# Stepwise changes to a minibinder against a Pseudonocardiaceae tail terminator

The target was a tail terminator from Pseudonocardiaceae, possibly a single domain of it.

Target sequence: MTPAADALVVLSKALALHLAEAGLVRFPPASPGAGVPCYVEDFPVRDAPDALVLVRLEQGFPSTDLSGYDTPELRVLVRTAATAGWSAGYELAARIRRAVVGARQQTWAAGTDDEVVVLACDANDAGPVREGTDPAGRPVWAVSITINCLEATA

Starting binder sequence: SIDLEKIKEEVKKILEENLEELKKMAKNIKIIVEIVVEQFGKWRFVFIIEGEGKPQIRNPKVYEEIEKVKEKYNVPNYEVFVVVRPQ

Here is the predicted structure of the unmutated complex.
């Protein structure tokens, strides 16, 4: 059994892989193809592009000891270059939101070590939310979600 | 008021009847989780069924009968999640 901290990282990776399968991001960030690179948990420190997506666990908790059922909250942050303006980030954030909100009884990252059964994915907000700009003036949108999930076991 | 435990037991019974057919063909098939949660103004019933091999609910009528429980109890925002997985 994977320790609880590793299980939560698995969920962020599963979401990133799911978004990549939908063609919305590149994950891992070095993957070939079009689209913005996607990272998990931490913003990249060095050599990061201005435009990126970050999938981050916001509130994970052991909801039960019942075979890995949890109701964590995740946040997907969409950053764009300072010169790109707010609308480009919103458009990607809205596409990401439409791709995941309303999911019922799906398997994300199927067939990988990051496989997660998603019973429900629900939005915490009516739409993408302005997080503000970073110190470099780069706009950031957030998509906040709650997931009812079950970590699949081998 | 809504009798959530009675609703949960009715759904469980529907699932157990389907499992009796599976038990004739495989061992160690059981419901390992049965809970109700309230989220986003909805009542969500979660059932996790575990068994050897790749057990699955093959009878689509099971899901139709679960939906009839919603109608019987006039529950406006009711969802049932059934996960069937290998041991």
């Amino acid at each position: 059994m994977t320790p609880a901290a590793d299980a939560l990282v698995v969920l962020s990776k599963a979401l990133a892989l799911h978004l990549a399968e939908a063609g919305l991001v590149r994950f891992p960030p070095a993957s070939p193809g079009a689209g913005v690179p996607c990272y998990v948990e931490d913003f990249p420190v060095r050599d990061a592009p201005d435009a990126l997506v970050l999938v981050r666990l916001e509130q994970g908790f052991p909801s039960t000891d019942l075979s890995g059922y949890d109701t964590p909250e995740l946040r997907v942050l969409v950053r764009t270059a300072a010169t790109a303006g707010w609308s480009a980030g919103y458009e990607l954030a809205a596409r990401i939101r439409r791709a995941v909100v309303g999911a019922r009884q799906q398997t994300w990252a199927a067939g990988t070590d990051d496989e997660v059964v998603v019973l429900a994915c629900d939005a915490n907000d009516a739409g993408p939310v302005r997080e503000g700009t970073d110190p470099a003036g780069r706009p950031v949108w957030a998509v906040s979600i709650t997931i009812n999930c079950l970590e699949a076991t081998a | 008021s809504i009798d959530l435990e009675k609703i949960k037991e009715e759904v469980k019974k529907i699932l157990e009847e389907n499992l009796e057919e599976l038990k004739k063909m495989a061992k160690n098939i059981k419901i390992i989780v049965e809970i109700v949660v309230e989220q986003f103004g909805k009542w969500r019933f979660v059932f996790i069924i575990e068994g050897e091999g790749k057990p699955q609910i093959r009878n689509p009528k099971v899901y139709e009968e679960i939906e009839k429980v919603k109608e019987k109890y006039n529950v406006p925002n009711y969802e049932v999640f059934v996960v069937v997985r290998p041991q």

Nothing was measured at the bench, and all structures and effects on binding below are computed predictions.

## Round 1: V83M and R85Y

Both changes lay in the binder's third strand, where V83 rested against target L119 and L150, and R85 hydrogen-bonded to the backbone of target S67. For this pair, predicted binding was lower, and the starting design remained the baseline.

M83 kept the leucine contacts and also reached target Q105 and V117, but Y85 only grazed the surface. The lost hydrogen bond may have outweighed the added packing, although the two effects were not separated.

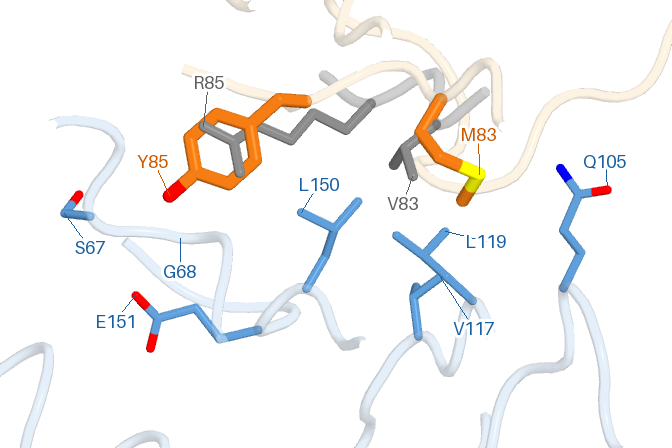
V83M and R85Y near target S67, L119 and L150, with the old binder laid onto the new pose, old side chains in gray, new ones in orange and target residues in blue. Here and below, any dashes link polar atoms that lie close in one sampled model; only those that persist from model to model count as bonds in the text.

## Round 2: Q56F

Binder Q56, in a loop, had no lasting contact with the target. The Q56F variant was predicted to associate more readily than the baseline and replaced it.

F56 settled against target Q105, Q106, V117 and L119, while neighboring binder P55 gained contact with target V117. The aromatic ring probably covered nonpolar surface that glutamine had left exposed.

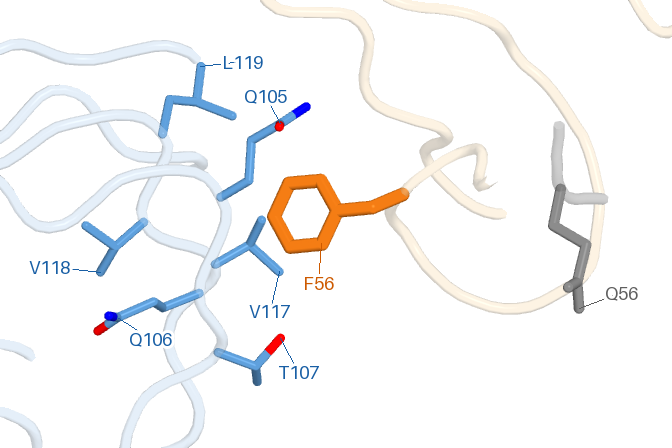
Q56F beside target Q105, Q106, V117 and L119, with the old binder laid onto the new pose.

## Round 3: Q39L and V82P

Binder Q39, in the first strand, hydrogen-bonded to target N148, and V82, in the third, lightly touched target Q105. With these changes, the binder was expected to bind far less avidly, and neither was kept.

The variant could not be placed reliably on the target, so its contacts were unknown. Leucine cannot form a side-chain hydrogen bond, and proline tends to disrupt strands because it lacks a backbone NH. Either could have been responsible.

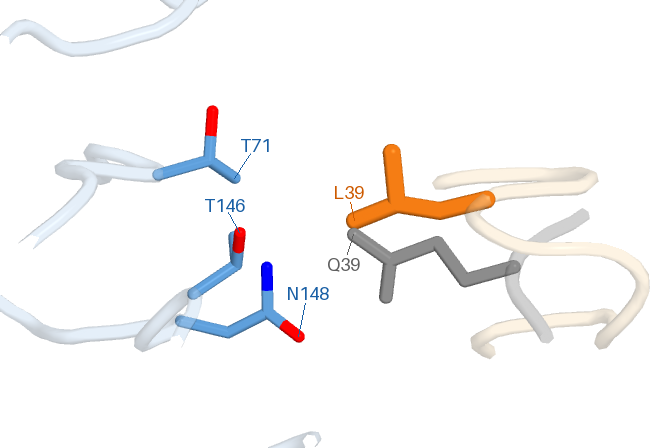
Q39L near target T71, T146 and N148.

## Round 4: I35F, Q39S, V46I and F56G

Binder I35 and V46, in the first and second strands, both lay against target Y69. Q39 bonded to target N148, and F56 covered the patch around target V117. For this set, computed binding was far lower, and the baseline stood.

Again no dependable pose emerged. Removing the F56 ring while enlarging the side chains beside target Y69 may have spoiled the fit, but no single change could be blamed.

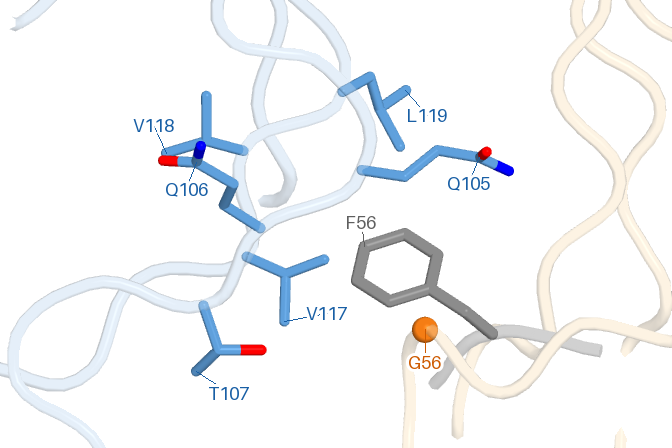
F56G near target Q105, Q106, V117 and L119, with the variant laid onto the earlier design's pose.

## Round 5: F40R

Binder F40, in the loop between the first two strands, leaned on target D122 and T146. The F40R variant was predicted to associate far less readily than the baseline and was discarded.

R40 instead touched and hydrogen-bonded to target N124, forming no salt bridge with D122. Elsewhere, binder F81 exchanged target A120 for Q105, and binder R85 lost a hydrogen bond to the backbone of target L66. A long, flexible, charged residue in this loop may have unsettled the wider interface.

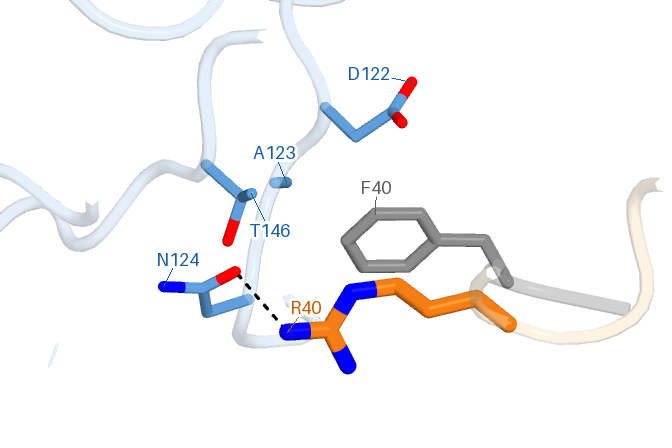
F40R near target D122, N124 and T146.

## Round 6: M25E and I31A

Neither binder M25, in the first helix, nor I31, in the first strand, was in regular contact with the target. With both changes, the binder was expected to bind more avidly, and this variant became the baseline.

E25 and A31 also stayed clear of the target. Binder V46 gained contact with target L119, while binder R85 lost its bond to the backbone of target L66. These contacts did not explain the gain, which may have arisen within the binder's own fold.

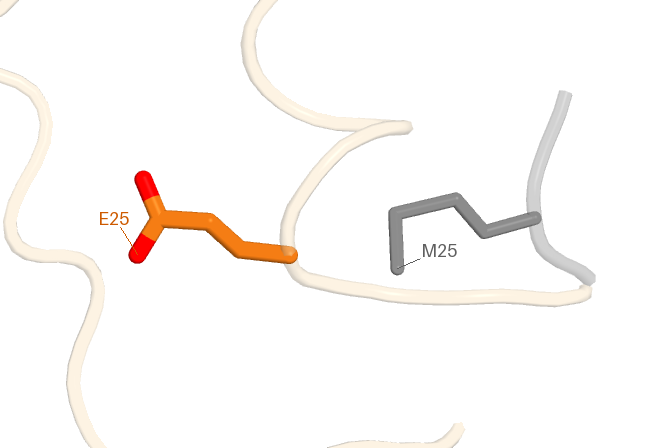
M25E, with the old binder laid onto the new pose and no target residue close enough to be drawn.

## Round 7: V33I

Binder V33, in the first strand, only brushed target L66 and S67. For V33I, predicted binding was essentially steady, and the baseline was retained.

I33 made firmer contact with target S67, and binder R85 gained hydrogen bonds to the backbone of target L66 and E151. This position apparently tolerated either branched residue, and the extra contacts brought no clear benefit.

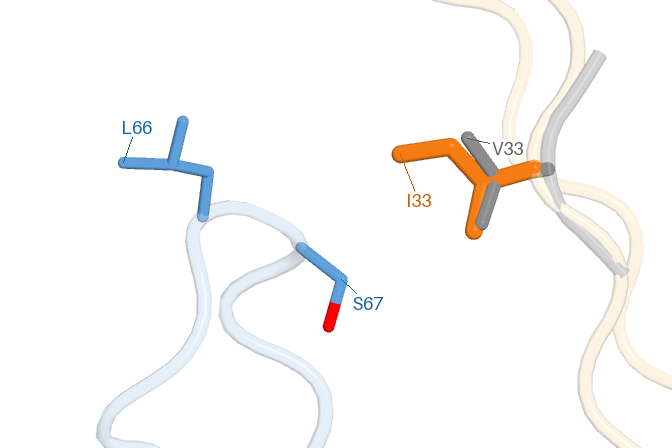
V33I beside target L66 and S67.

## Round 8: F56T

The ring of binder F56 lay across target Q105, Q106, V117 and L119. The F56T variant was predicted to associate less readily than the baseline and was not kept.

T56 reached only target Q105. As with the original glutamine, a smaller polar side chain probably left V117 and its surroundings poorly covered.

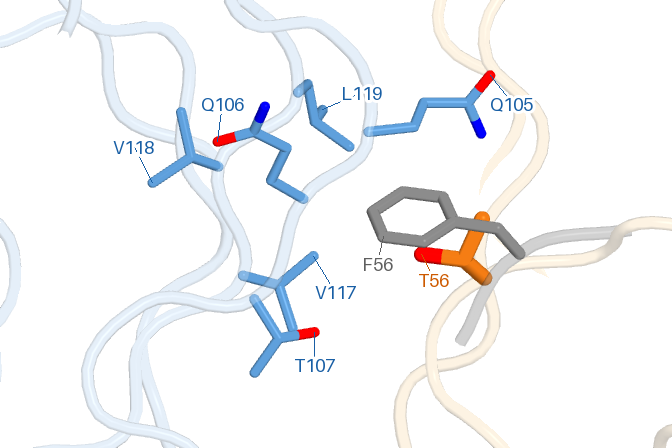
F56T near target Q105, Q106, V117 and L119.

## Round 9: Q39S, F40K, F56G and P86E

Binder Q39 bonded to target N148, F40 rested on target D122 and T146, F56 covered the target's V117 patch, and P86, near the C-terminus, skimmed target T153. With these changes, the binder was expected to bind far less avidly, and all were dropped.

S39 preserved the hydrogen bond, and K40 kept the old contacts while adding a bond to target N124. G56, however, scarcely reached target Q105, and E86 had no stable partner. The missing ring at 56 was a plausible contributor, though it was not isolated here.

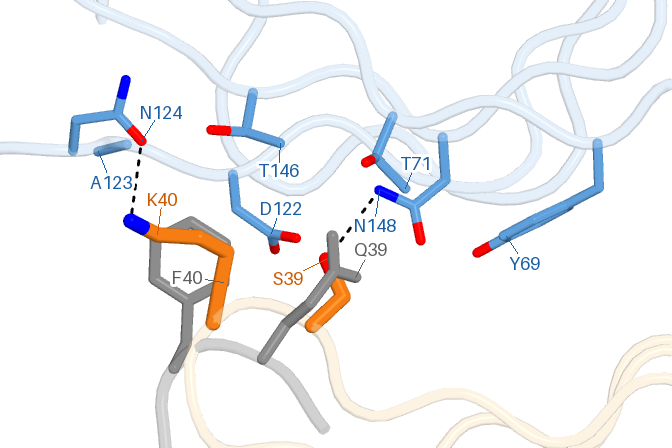
F40K and Q39S near target D122, N124, T146 and N148.

## Round 10: E79I and Q87L

Binder E79, in the third strand, formed a salt bridge with target R104, whereas terminal Q87 had no steady partner. For this pair, modelled binding was far lower, leaving the baseline in place.

I79 made only glancing contact with target R104, L87 remained uninvolved, and binder F81 shifted from target A120 to Q105. Loss of the salt bridge was the likelier cause, particularly as binder R44 placed another positive charge near target R104.

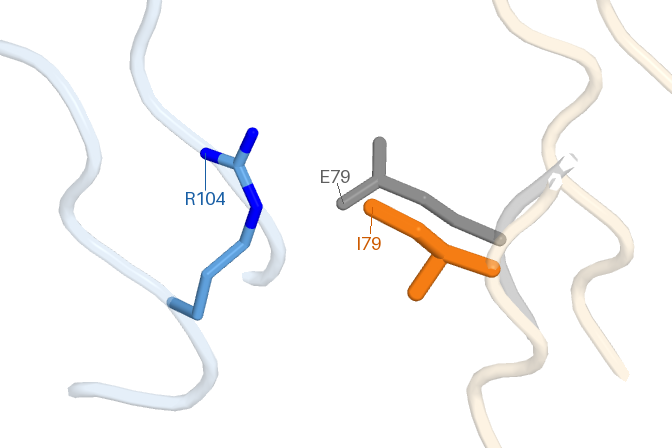
E79I beside target R104.

## Round 11: Q39Y

This change alone replaced binder Q39, the hydrogen-bond partner of target N148. The variant was predicted to associate far less readily than the baseline and was set aside.

Y39 lay against target T71 and hydrogen-bonded to it, binder R44 took over the bond to target N148, and binder F81 again lost target A120. The bulky ring probably fitted this polar site poorly, and the replacement bonds did not appear to compensate.

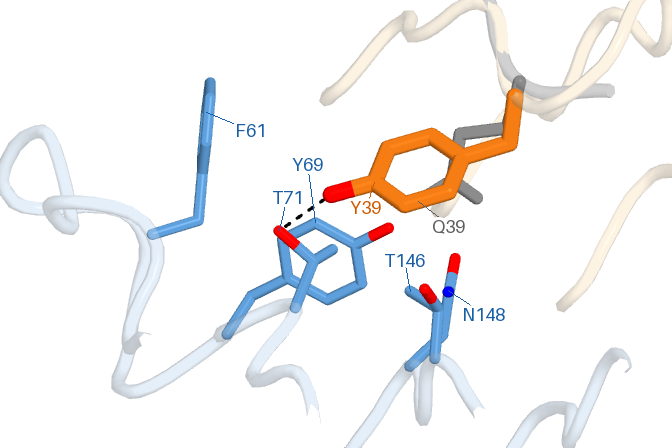
Q39Y near target Y69, T71 and N148.

## Round 12: F40K and F56G

These changes removed the binder rings that met target D122 and T146 (F40) and the target's V117 patch (F56). With both, the binder was expected to bind far less avidly, and the baseline was unchanged.

K40 only skimmed target A123, N124 and T146, and G56 hardly touched target Q105. The pair was thus enough for a large predicted loss without the other changes of round 9, although each one's share remained unknown.

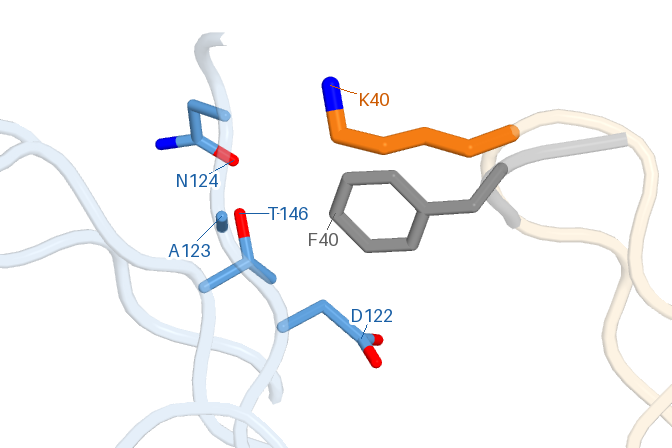
F40K near target D122, A123, N124 and T146.

## Round 13: F40L and E79Q

Binder F40 contacted target D122 and T146, and E79 paired with target R104. For this combination, computed binding was far lower, and it was not carried forward.

L40 held on to target D122 but not T146, and Q79 barely reached target R104. Glutamine resembles glutamate in size but lacks its charge, so the result agreed with round 10 in suggesting a role for the salt bridge. F40L may also have contributed.

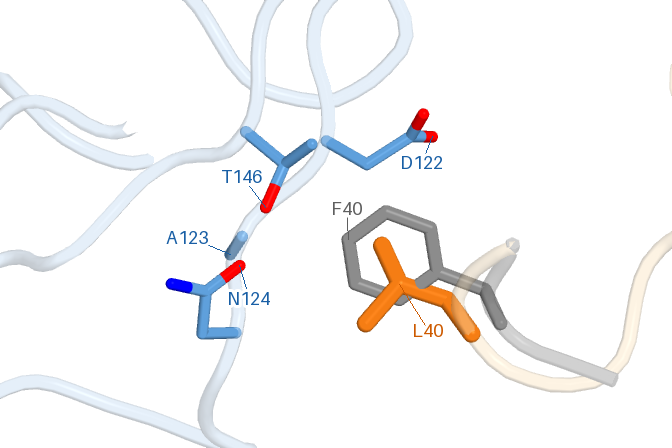
F40L near target D122 and T146.

## Round 14: I35G, F40P, E50D and P60K

Binder I35 lay against target L66 and Y69, and F40 against target D122 and T146. E50, in the second strand, hydrogen-bonded to target S67, while P60, in the second helix, had no regular contact. The variant was predicted to associate more readily than the baseline and took its place.

G35 only brushed target L66, and P40, D50 and K60 had no lasting contacts. However, binder K42 gained a salt bridge with target D122, and binder V46 and I48 moved against target L66, while V46 and F56 lost target L119. Proline may have stiffened the loop in a way that favored K42, which arginine, lysine and leucine would not do. No change could be credited individually, but a ring contact from F40 was evidently dispensable in this setting.

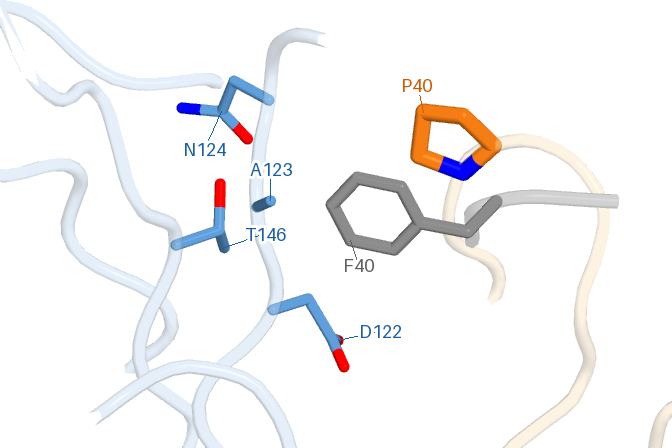
F40P near target D122, N124 and T146.

## Round 15: V37T and V84N

Binder V37, in the first strand, rested against target Y69, and V84, in the third, lightly touched target L150. With these changes, the binder was expected to bind far less avidly, and both were rejected.

T37 still met target Y69, and N84 had no steady contact. The contacts did not account for so large a loss. Replacing nonpolar strand residues with polar ones may have weakened the sheet or made burial against the target's tyrosine more costly.

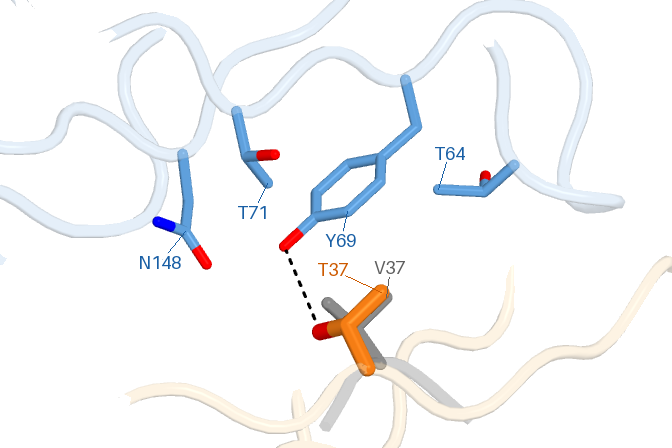
V37T near target T64, Y69 and T71.

## Final design and the target's preferences

The best design was that of round 14, carrying M25E, I31A, I35G, F40P, E50D, Q56F and P60K. Its predicted binding was far better than that of the starting design, and its interface was modelled with confidence.

Final binder sequence: SIDLEKIKEEVKKILEENLEELKKEAKNIKAIVEGVVEQPGKWRFVFIIDGEGKPFIRNKKVYEEIEKVKEKYNVPNYEVFVVVRPQ

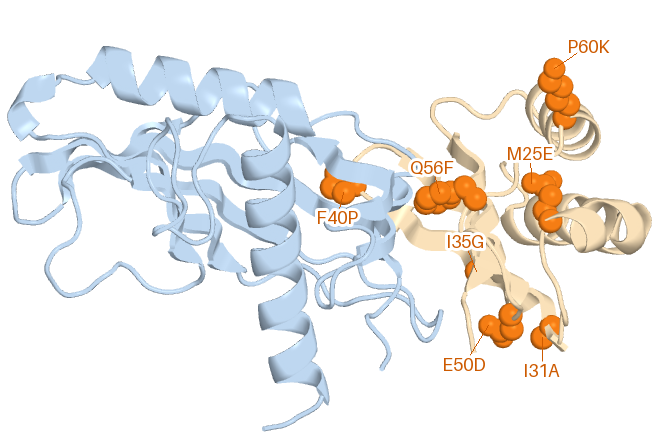
The final complex, with the target in pale blue, the binder in pale orange and side chains that differ from the start as orange spheres.

The predictions favored a largely nonpolar sheet face, with binder V37, V46 and I48 covering target L66 and Y69, and binder I48, F81 and V83 covering target L119, A120 and L150. A large hydrophobic ring at binder position 56, over target Q105, Q106 and V117, was the best-supported gain.

Around this core, the favored design placed binder E79 against target R104, binder K42 and R44 against target D122, binder Q39 at target N148, and binder R85 at the backbone of target S67. Binder position 40 accommodated phenylalanine or, alongside other changes, proline.

The predictions disfavored threonine at binder position 56, tyrosine at 39 and arginine at 40. On the weaker evidence of combined changes, they also argued against glycine at 56, lysine or leucine at 40, a neutral residue at 79, proline at 82, and polar residues at 37 and 84.